# Side-chain changes in a nanobody against a Desulfovibrionaceae toxin

The starting design was a 126-residue nanobody modelled against a toxin from Desulfovibrionaceae, or possibly one domain of it.

Target sequence: MTPEQLANSYLAALWDGILPVNPIKFANAIGLQVIPEESLQGCNRSGEYREGVIAFNPGHHSNRTRFTVAHELGHHALQHGPSARETHSFGYSWKEQQANEFAASLIMPREAITQLLSEGVTNLNDMARSFGVSPRAMEIRLERLGYL

Starting nanobody: QVQLQESGGGLVMTGGSLRLSCAVSGRTRGLVAMAWFRQAPGKEREFVSGMFLAGGKTYSADSVKDRFTISRDKTKNTVYLQMNSLKPEDTAVYYCAALRIKRSGSFYEPSSYNYWGQGTQVTVSS

Predicted starting complex, target first:
């Protein structure tokens, strides 16, 4: 199952259909606790996934926090637990890339993009506002989907 | 990378009908809208009718909304403009246009559209 296919399964089961997508609701629904963690702010880190918990930097903007929570939820959903034989730098990068794909797919679903287009939201900046993401994040998503 | 070819223009009497066709070819993935614009002599190009490809929802300028209908045949990769109850003021070159997403812009503005056909002349006589 690809990261996007897995994100779609979460959306199908848990999403209320309202934009922006709230990944905290998804994490809570599957038994994960989402907490602010001041130590992340002190060392300028965005978030962390550990057993049963997603921690986020309380100093970050809500748009960044939304993506961070979705990214850490991605590590859980993709079962990025202990892995025999992965090197730190290579295996870490691959896992981060998959978690990013999961997060982007969860926060900016293809179905929601199609719906916004059908409603006349055809410029990037307005679409980014609807999803509660930065214009850069929206641009990357649209590029990967073939719209750009 | 996208080619648009209009056809179906010509001379018609007031009250008559025409159907314009726009054949779409090339790299069509990622197009989000198609529209018809027109330009009368001495005037700027103006929006006539358009369609969002994702849901098929259509919009037309107020001056034509009860007379002109945009439609699409996905199997032929063709967009149509059915023009009924034609008036002399409908005389113009009609252009087919296609839109990809941009940072800003409007569905209704010619400057927002990425690809254009060469145009087809419609002349409505009294």
């Amino acid at each position: 199952m690809t990261p996007e296919q897995l994100a779609n399964s979460y959306l199908a089961a848990l999403w209320d259909g309202i934009l922006p997508v709230n990944p905290i609701k998804f994490a809570n629904a599957i038994g994960l606790q989402v907490i602010p963690e001041e130590s992340l702010q002190g060392c300028n880190r965005s978030g962390e996934y550990r057993e049963g918990v997603i921690a986020f930097n309380p100093g970050h903007h809500s748009n960044r926090t939304r993506f961070t929570v979705a990214h850490e939820l991605g590590h859980h959903a993709l079962q990025h637990g202990p892995s025999a034989r992965e090197t730190h730098s290579f295996g870490y990068s691959w896992k981060e890339q998959q978690a990013n794909e999961f997060a982007a797919s969860l926060i900016m679903p293809r179905e929601a993009i199609t719906q916004l287009l059908s409603e006349g939201v055809t410029n990037l900046n307005d679409m980014a506002r609807s999803f509660g993401v930065s214009p850069r994040a929206m641009e990357i998503r649209l590029e990967r989907l073939g719209y750009l | 990378q996208v080619q648009l070819q209009e056809s179906g223009g010509g001379l018609v009497m007031t009250g008559g009908s025409l159907r314009l066709s726009c054949a779409v070819s090339g790299r069509t993935r990622g197009l989000v809208a198609m529209a018809w614009f027109r330009q009368a002599p001495g005037k700027e190009r103006e929006f006539v009718s358009g369609m969002f490809l994702a849901g098929g929802k259509t919009y037309s300028a107020d001056s034509v909304k009860d007379r002109f209908t945009i439609s699409r045949d996905k199997t032929k990769n063709t967009v149509y403009l059915q023009m009924n109850s034609l008036k002399p003021e409908d005389t113009a070159v009609y252009y087919c246009a296609a839109l990809r997403i941009k940072r800003s812009g409007s569905f209704y503005e010619p400057s927002s559209y990425n690809y254009w056909g060469q145009g087809t002349q419609v002349t409505v006589s009294s």

All structures and binding outcomes here were computed, and none was measured experimentally. Residues are numbered sequentially along each chain, not by an antibody scheme.

The nanobody sat against the target's C-terminal region. In its CDR3 loop, Ile101 nestled among target Leu117, Asn123, Leu124, Leu142, Tyr147 and Leu148, while Leu99 rested on target Thr122. The backbones of binder Lys102 and Arg103 hydrogen-bonded to target Leu124 and Asn125, and Arg103 formed a salt bridge with target Glu139. Val32 in CDR1 and Phe52 and Ala54 in CDR2 added further packing.

Each step altered the best design so far, called the reference, and was judged against it.

## Step 1: Leu99→Thr

Predicted affinity with Leu99→Thr showed a steep decline from the reference. Leucine had packed against target Thr122, but with the shorter, more polar threonine the nanobody could not be placed confidently. Loss of nonpolar contact was a plausible cause. Leu99 was retained.

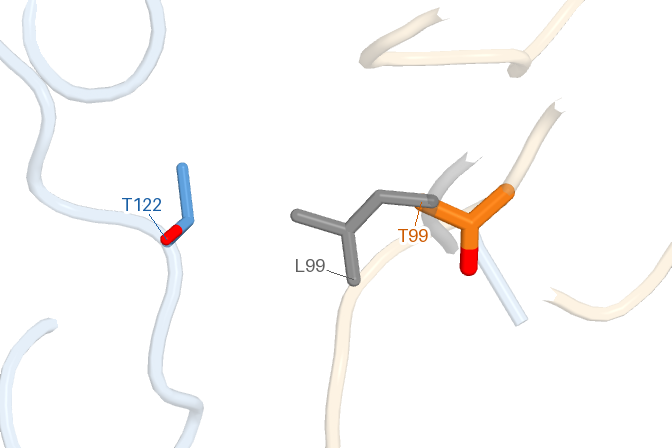
Binder Leu99→Thr beside target Thr122, with the old side chain in gray, the new one in orange and the target in blue. Here and below, any dashes link polar atoms that lie close in one sampled model; only those that persist from model to model count as bonds in the text.

## Step 2: Phe52→Thr

Under Phe52→Thr, predicted affinity went up. The CDR2 phenylalanine had lain across target Ser118, Gly120 and Thr122, whereas threonine sat against Leu117 and Ser118. Binder Tyr59 gained a hydrogen bond to the backbone of target Glu119, and binder Ala54 left target Thr114. Removing the ring may have let the loop settle differently against the helix end. The change was kept.

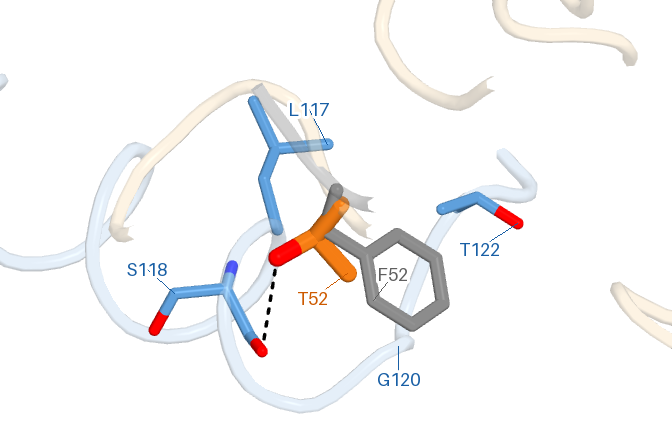
Binder Phe52→Thr with target Leu117, Ser118, Gly120 and Thr122.

## Step 3: Lys102→Gln

The Lys102→Gln variant's computed affinity rose above that of the reference. Both residues made the same backbone hydrogen bond from CDR3 to target Leu124, and binder Ala54 now touched target Ser118. A positive charge was removed, but the contacts did not clearly explain the gain. Gln102 was carried forward.

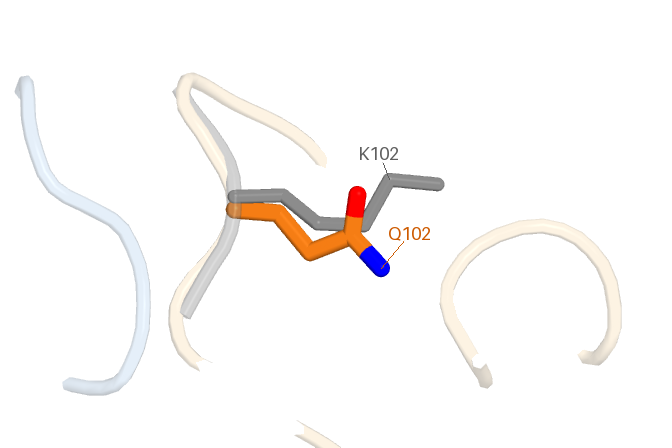
Binder Lys102→Gln, with no target residue near enough to be drawn.

## Step 4: Lys57→Arg + Pro110→Ala

With Lys57→Arg + Pro110→Ala, recognition of the target was expected to improve. In CDR2, lysine had only grazed target Ser118 and Glu119, while arginine, with its broad guanidinium group, packed against Ser118. Binder Tyr59 moved its hydrogen bond from the backbone of target Glu119 to that of Ser118. Binder position 110 had no persistent contact before or after. Both changes were kept, their separate contributions unknown.

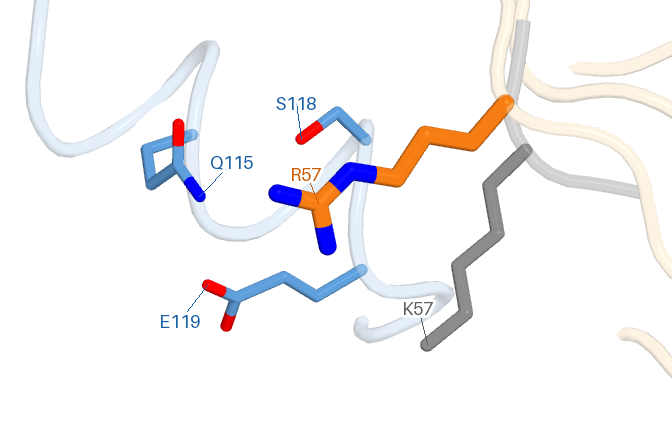
Binder Lys57→Arg with target Gln115, Ser118 and Glu119.

## Step 5: Gly105→Ala

The Gly105→Ala variant's modelled binding fell far short of the reference. The backbone of this CDR3 glycine had hydrogen-bonded to target Asn123, and the variant had no reliable bound arrangement. Glycine permits tight approaches and unusual backbone angles, either of which a methyl group could have prevented. Gly105 stayed.

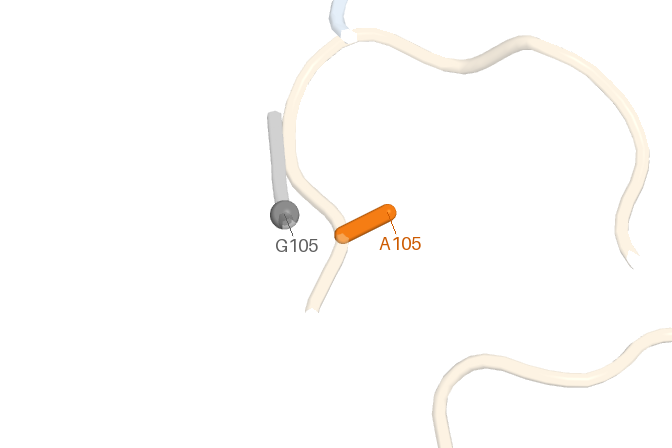
Binder Gly105→Ala, with no target residue close enough to appear.

## Step 6: Leu99→Phe

For Leu99→Phe, the prediction was a large drop in affinity. The ring still met target Thr122, as leucine had, but binder Thr52 lost its packing against target Leu117 and Ser118 and a hydrogen bond to the Ser118 backbone. Binder Arg29 also came near target Arg110, bringing like charges together. The extra bulk may have shifted the nanobody, and the change was discarded.

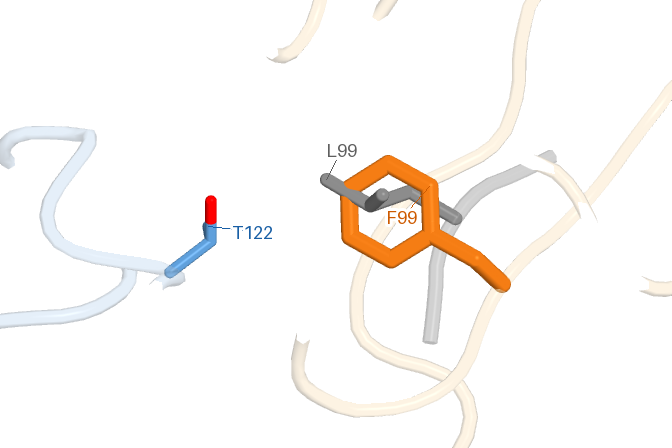
Binder Leu99→Phe beside target Thr122.

## Step 7: Thr52→Trp

Under Thr52→Trp, computed affinity went down sharply. Threonine had combined packing against target Leu117 and Ser118 with a hydrogen bond to the Ser118 backbone. Tryptophan gave no trustworthy placement, perhaps because its indole was too large for the space. The reference stood.

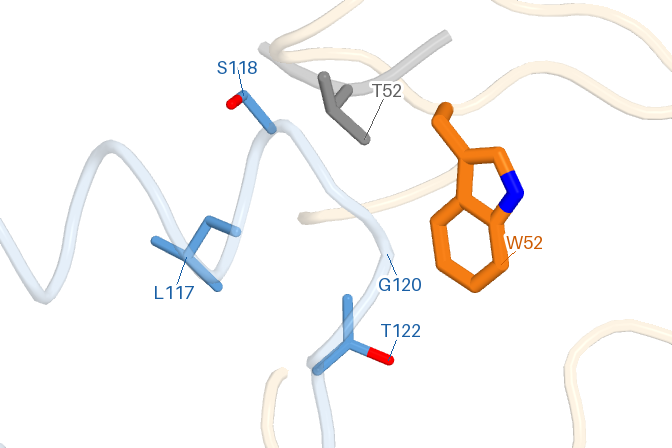
Binder Thr52→Trp with target Leu117, Ser118, Gly120 and Thr122.

## Step 8: Gly55→Gln + Ile101→Val

The Gly55→Gln + Ile101→Val variant's predicted affinity sank far below that of the reference. In CDR2, glutamine packed against and hydrogen-bonded to target Ser118, which glycine had scarcely reached. Valine, one carbon smaller than isoleucine, kept target Leu124 and Leu148 but lost Leu117, Asn123, Met127, Leu142 and Tyr147. An underfilled hydrophobic pocket seemed the likelier cause, although neither change was tested alone. Both were dropped.

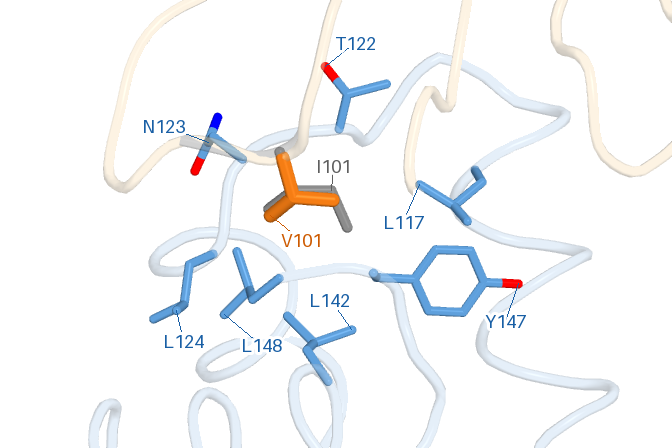
Binder Ile101→Val among target Leu117, Thr122, Asn123, Leu124, Leu142, Tyr147 and Leu148.

## Step 9: Thr52→Asn

With Thr52→Asn, recognition was expected to deteriorate greatly. Asparagine replaced threonine's contacts at target Leu117 and Ser118 with a hydrogen bond to the Leu117 backbone. Binder Arg27, Ala54 and Arg103 gained contacts, but binder Val32, Tyr59 and Leu99 lost theirs with target Tyr147, Ser118 and Thr122, respectively. The polar amide apparently could not substitute for nonpolar packing, and Thr52 remained.

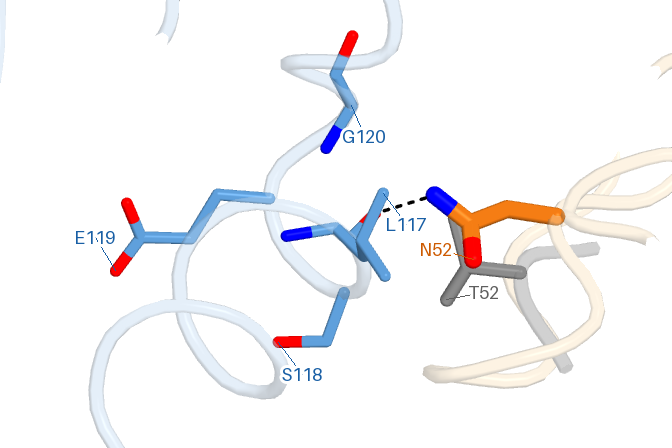
Binder Thr52→Asn with target Leu117, Ser118, Glu119 and Gly120.

## Step 10: Phe107→Trp + Tyr108→Leu

The Phe107→Trp + Tyr108→Leu variant outperformed the reference in modelled binding. In CDR3, the larger indole covered target Gly120 and Thr122, which phenylalanine had merely brushed, while neither residue at 108 made lasting contact. Binder Arg57 reached target Glu119 and binder Ile101 reached target Thr122, although binder Thr52 lost its packing and hydrogen bond. Better coverage of the target loop may have helped, but the changes were not separated. Both were kept.

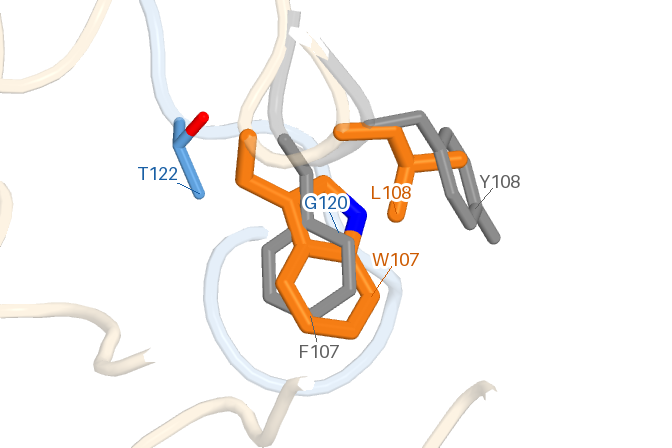
Binder Phe107→Trp + Tyr108→Leu with target Gly120 and Thr122.

## Step 11: Val32→Tyr + Ser106→Arg

Computed affinity with Val32→Tyr + Ser106→Arg showed a severe decline. The CDR1 valine had fitted against target Leu117, Thr122 and Tyr147, and the CDR3 serine had skimmed Thr122. No dependable complex emerged for the variant. Either larger side chain could have crowded the interface, and neither was retained.

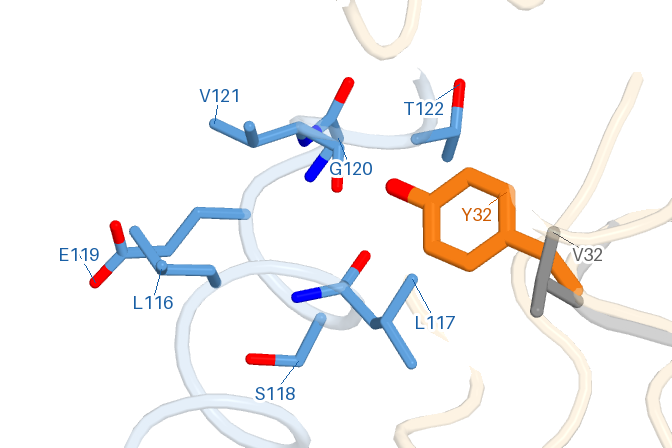
Binder Val32→Tyr, with the variant overlaid on the earlier design's pose, beside target residues Leu116 through Thr122.

## Step 12: Gly30→Phe + Ser106→Thr

Under Gly30→Phe + Ser106→Thr, predicted affinity went down. The new CDR1 ring packed against target Gly146 and Tyr147, which glycine had hardly touched, while Thr106 lost serine's faint contact with target Thr122. Binder Thr52 and Arg57 regained target Ser118, but binder Ile101 left Thr122. These mixed shifts did not explain the decline. The pair was discarded.

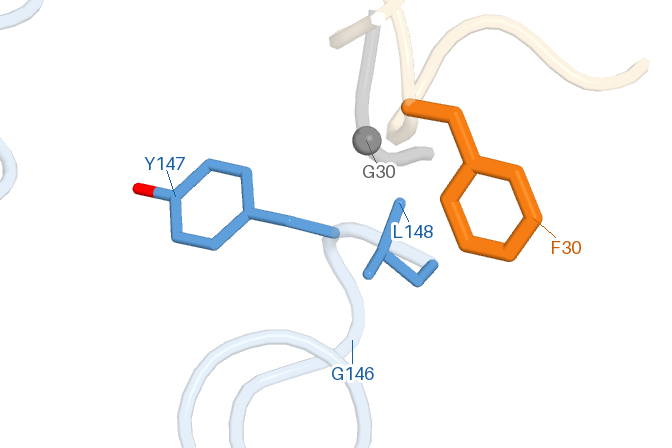
Binder Gly30→Phe with target Gly146, Tyr147 and Leu148.

## Step 13: Ile101→Leu

The Ile101→Leu variant's modelled affinity fell below that of the reference. Leucine held target Leu124, Leu142 and Leu148 but lost Leu117, Thr122, Asn123 and Tyr147. Binder Arg29 gained target Gly146, while binder Val32 and Leu99 parted from target Tyr147 and Thr122, respectively. Because the two side chains are isomers, the result suggested that branching mattered as well as size. Ile101 stayed.

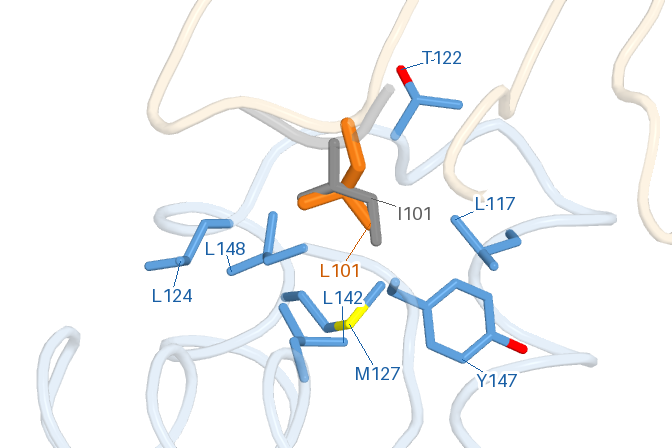
Binder Ile101→Leu among target Leu117, Thr122, Leu124, Met127, Leu142, Tyr147 and Leu148.

## Step 14: Thr52→Leu

With Thr52→Leu, recognition was expected to improve. Threonine by now only grazed target Leu117, Ser118 and Gly120, whereas the longer leucine packed against Gly120. Binder Arg27 gained a hydrogen bond to the backbone of target Leu148, and binder Arg100 settled against target Tyr147 and Leu148. These gains apparently outweighed the separation of binder Arg57 from target Glu119 and binder Trp107 from target Thr122. Leu52 entered the reference.

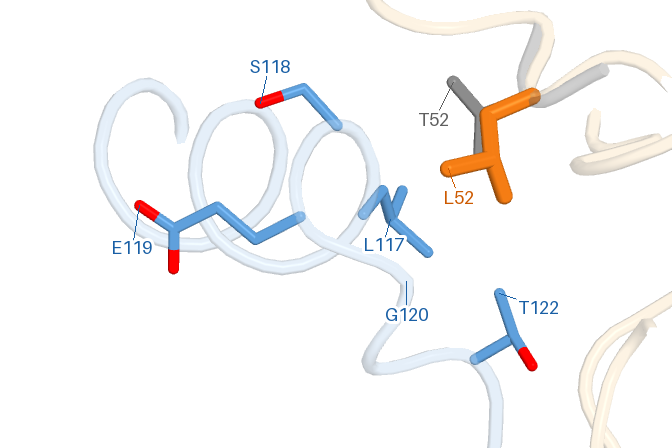
Binder Thr52→Leu with target Leu117, Ser118, Glu119, Gly120 and Thr122.

## Step 15: Leu52→Pro

The Leu52→Pro variant underperformed the reference in predicted binding. Proline touched target Ser118 instead of Gly120. Binder Trp107 regained target Thr122, but binder Arg27, Ala54 and Arg100 lost contacts with target Leu148, Leu117 and Tyr147, respectively. Proline's short reach or constrained backbone may have been responsible. Leu52 was retained.

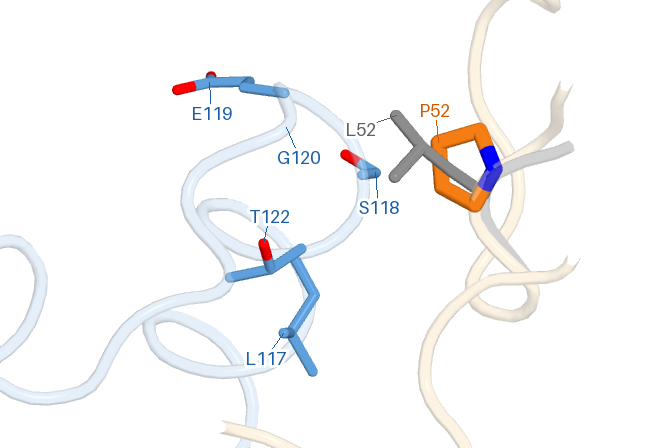
Binder Leu52→Pro with target Leu117, Ser118, Glu119, Gly120 and Thr122.

## The final design and the target's preferences

The best design came from step 14 and was predicted to bind far better than the start, with a confidently modelled interface. It carried Phe52→Leu + Lys57→Arg + Lys102→Gln + Phe107→Trp + Tyr108→Leu + Pro110→Ala.

Final nanobody: QVQLQESGGGLVMTGGSLRLSCAVSGRTRGLVAMAWFRQAPGKEREFVSGMLLAGGRTYSADSVKDRFTISRDKTKNTVYLQMNSLKPEDTAVYYCAALRIQRSGSWLEASSYNYWGQGTQVTVSS

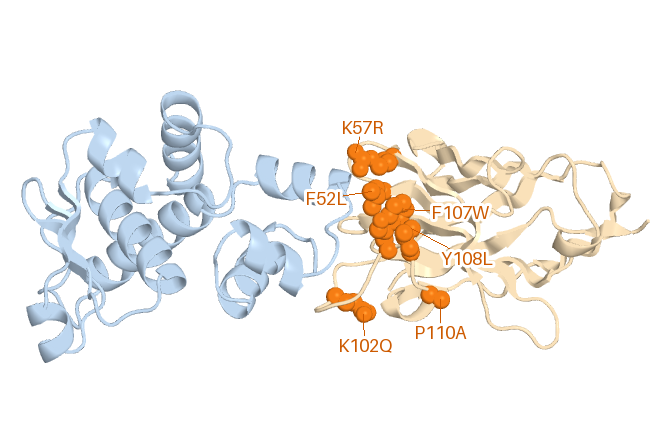
The final complex, with the target in pale blue, the binder in pale orange and side chains that differ from the start as orange spheres.

The predictions favored preserving the binder's CDR3 core. Isoleucine at 101 suited the pocket lined by target Leu117, Leu124, Leu142, Tyr147 and Leu148, and leucine at binder 99 suited target Thr122, with binder Val32 packed alongside. Binder Gln102, Arg103 and Gly105 held target Asn123 through Asn125 by backbone hydrogen bonds, and Arg103 supplied a positive charge for target Glu139.

Around that core, the predictions favored a medium-sized aliphatic side chain at binder 52, neutral glutamine over lysine at 102, and the pairs Arg57 with Ala110 and Trp107 with Leu108. They disfavored aromatics, asparagine or proline at 52, threonine or phenylalanine at 99, a reshaped side chain at 101, and even a methyl group at 105. Aromatics at binder 30 and 32 also fared poorly, though only tested alongside changes at 106. New peripheral contacts generally did not raise predicted affinity when packing at the core was lost.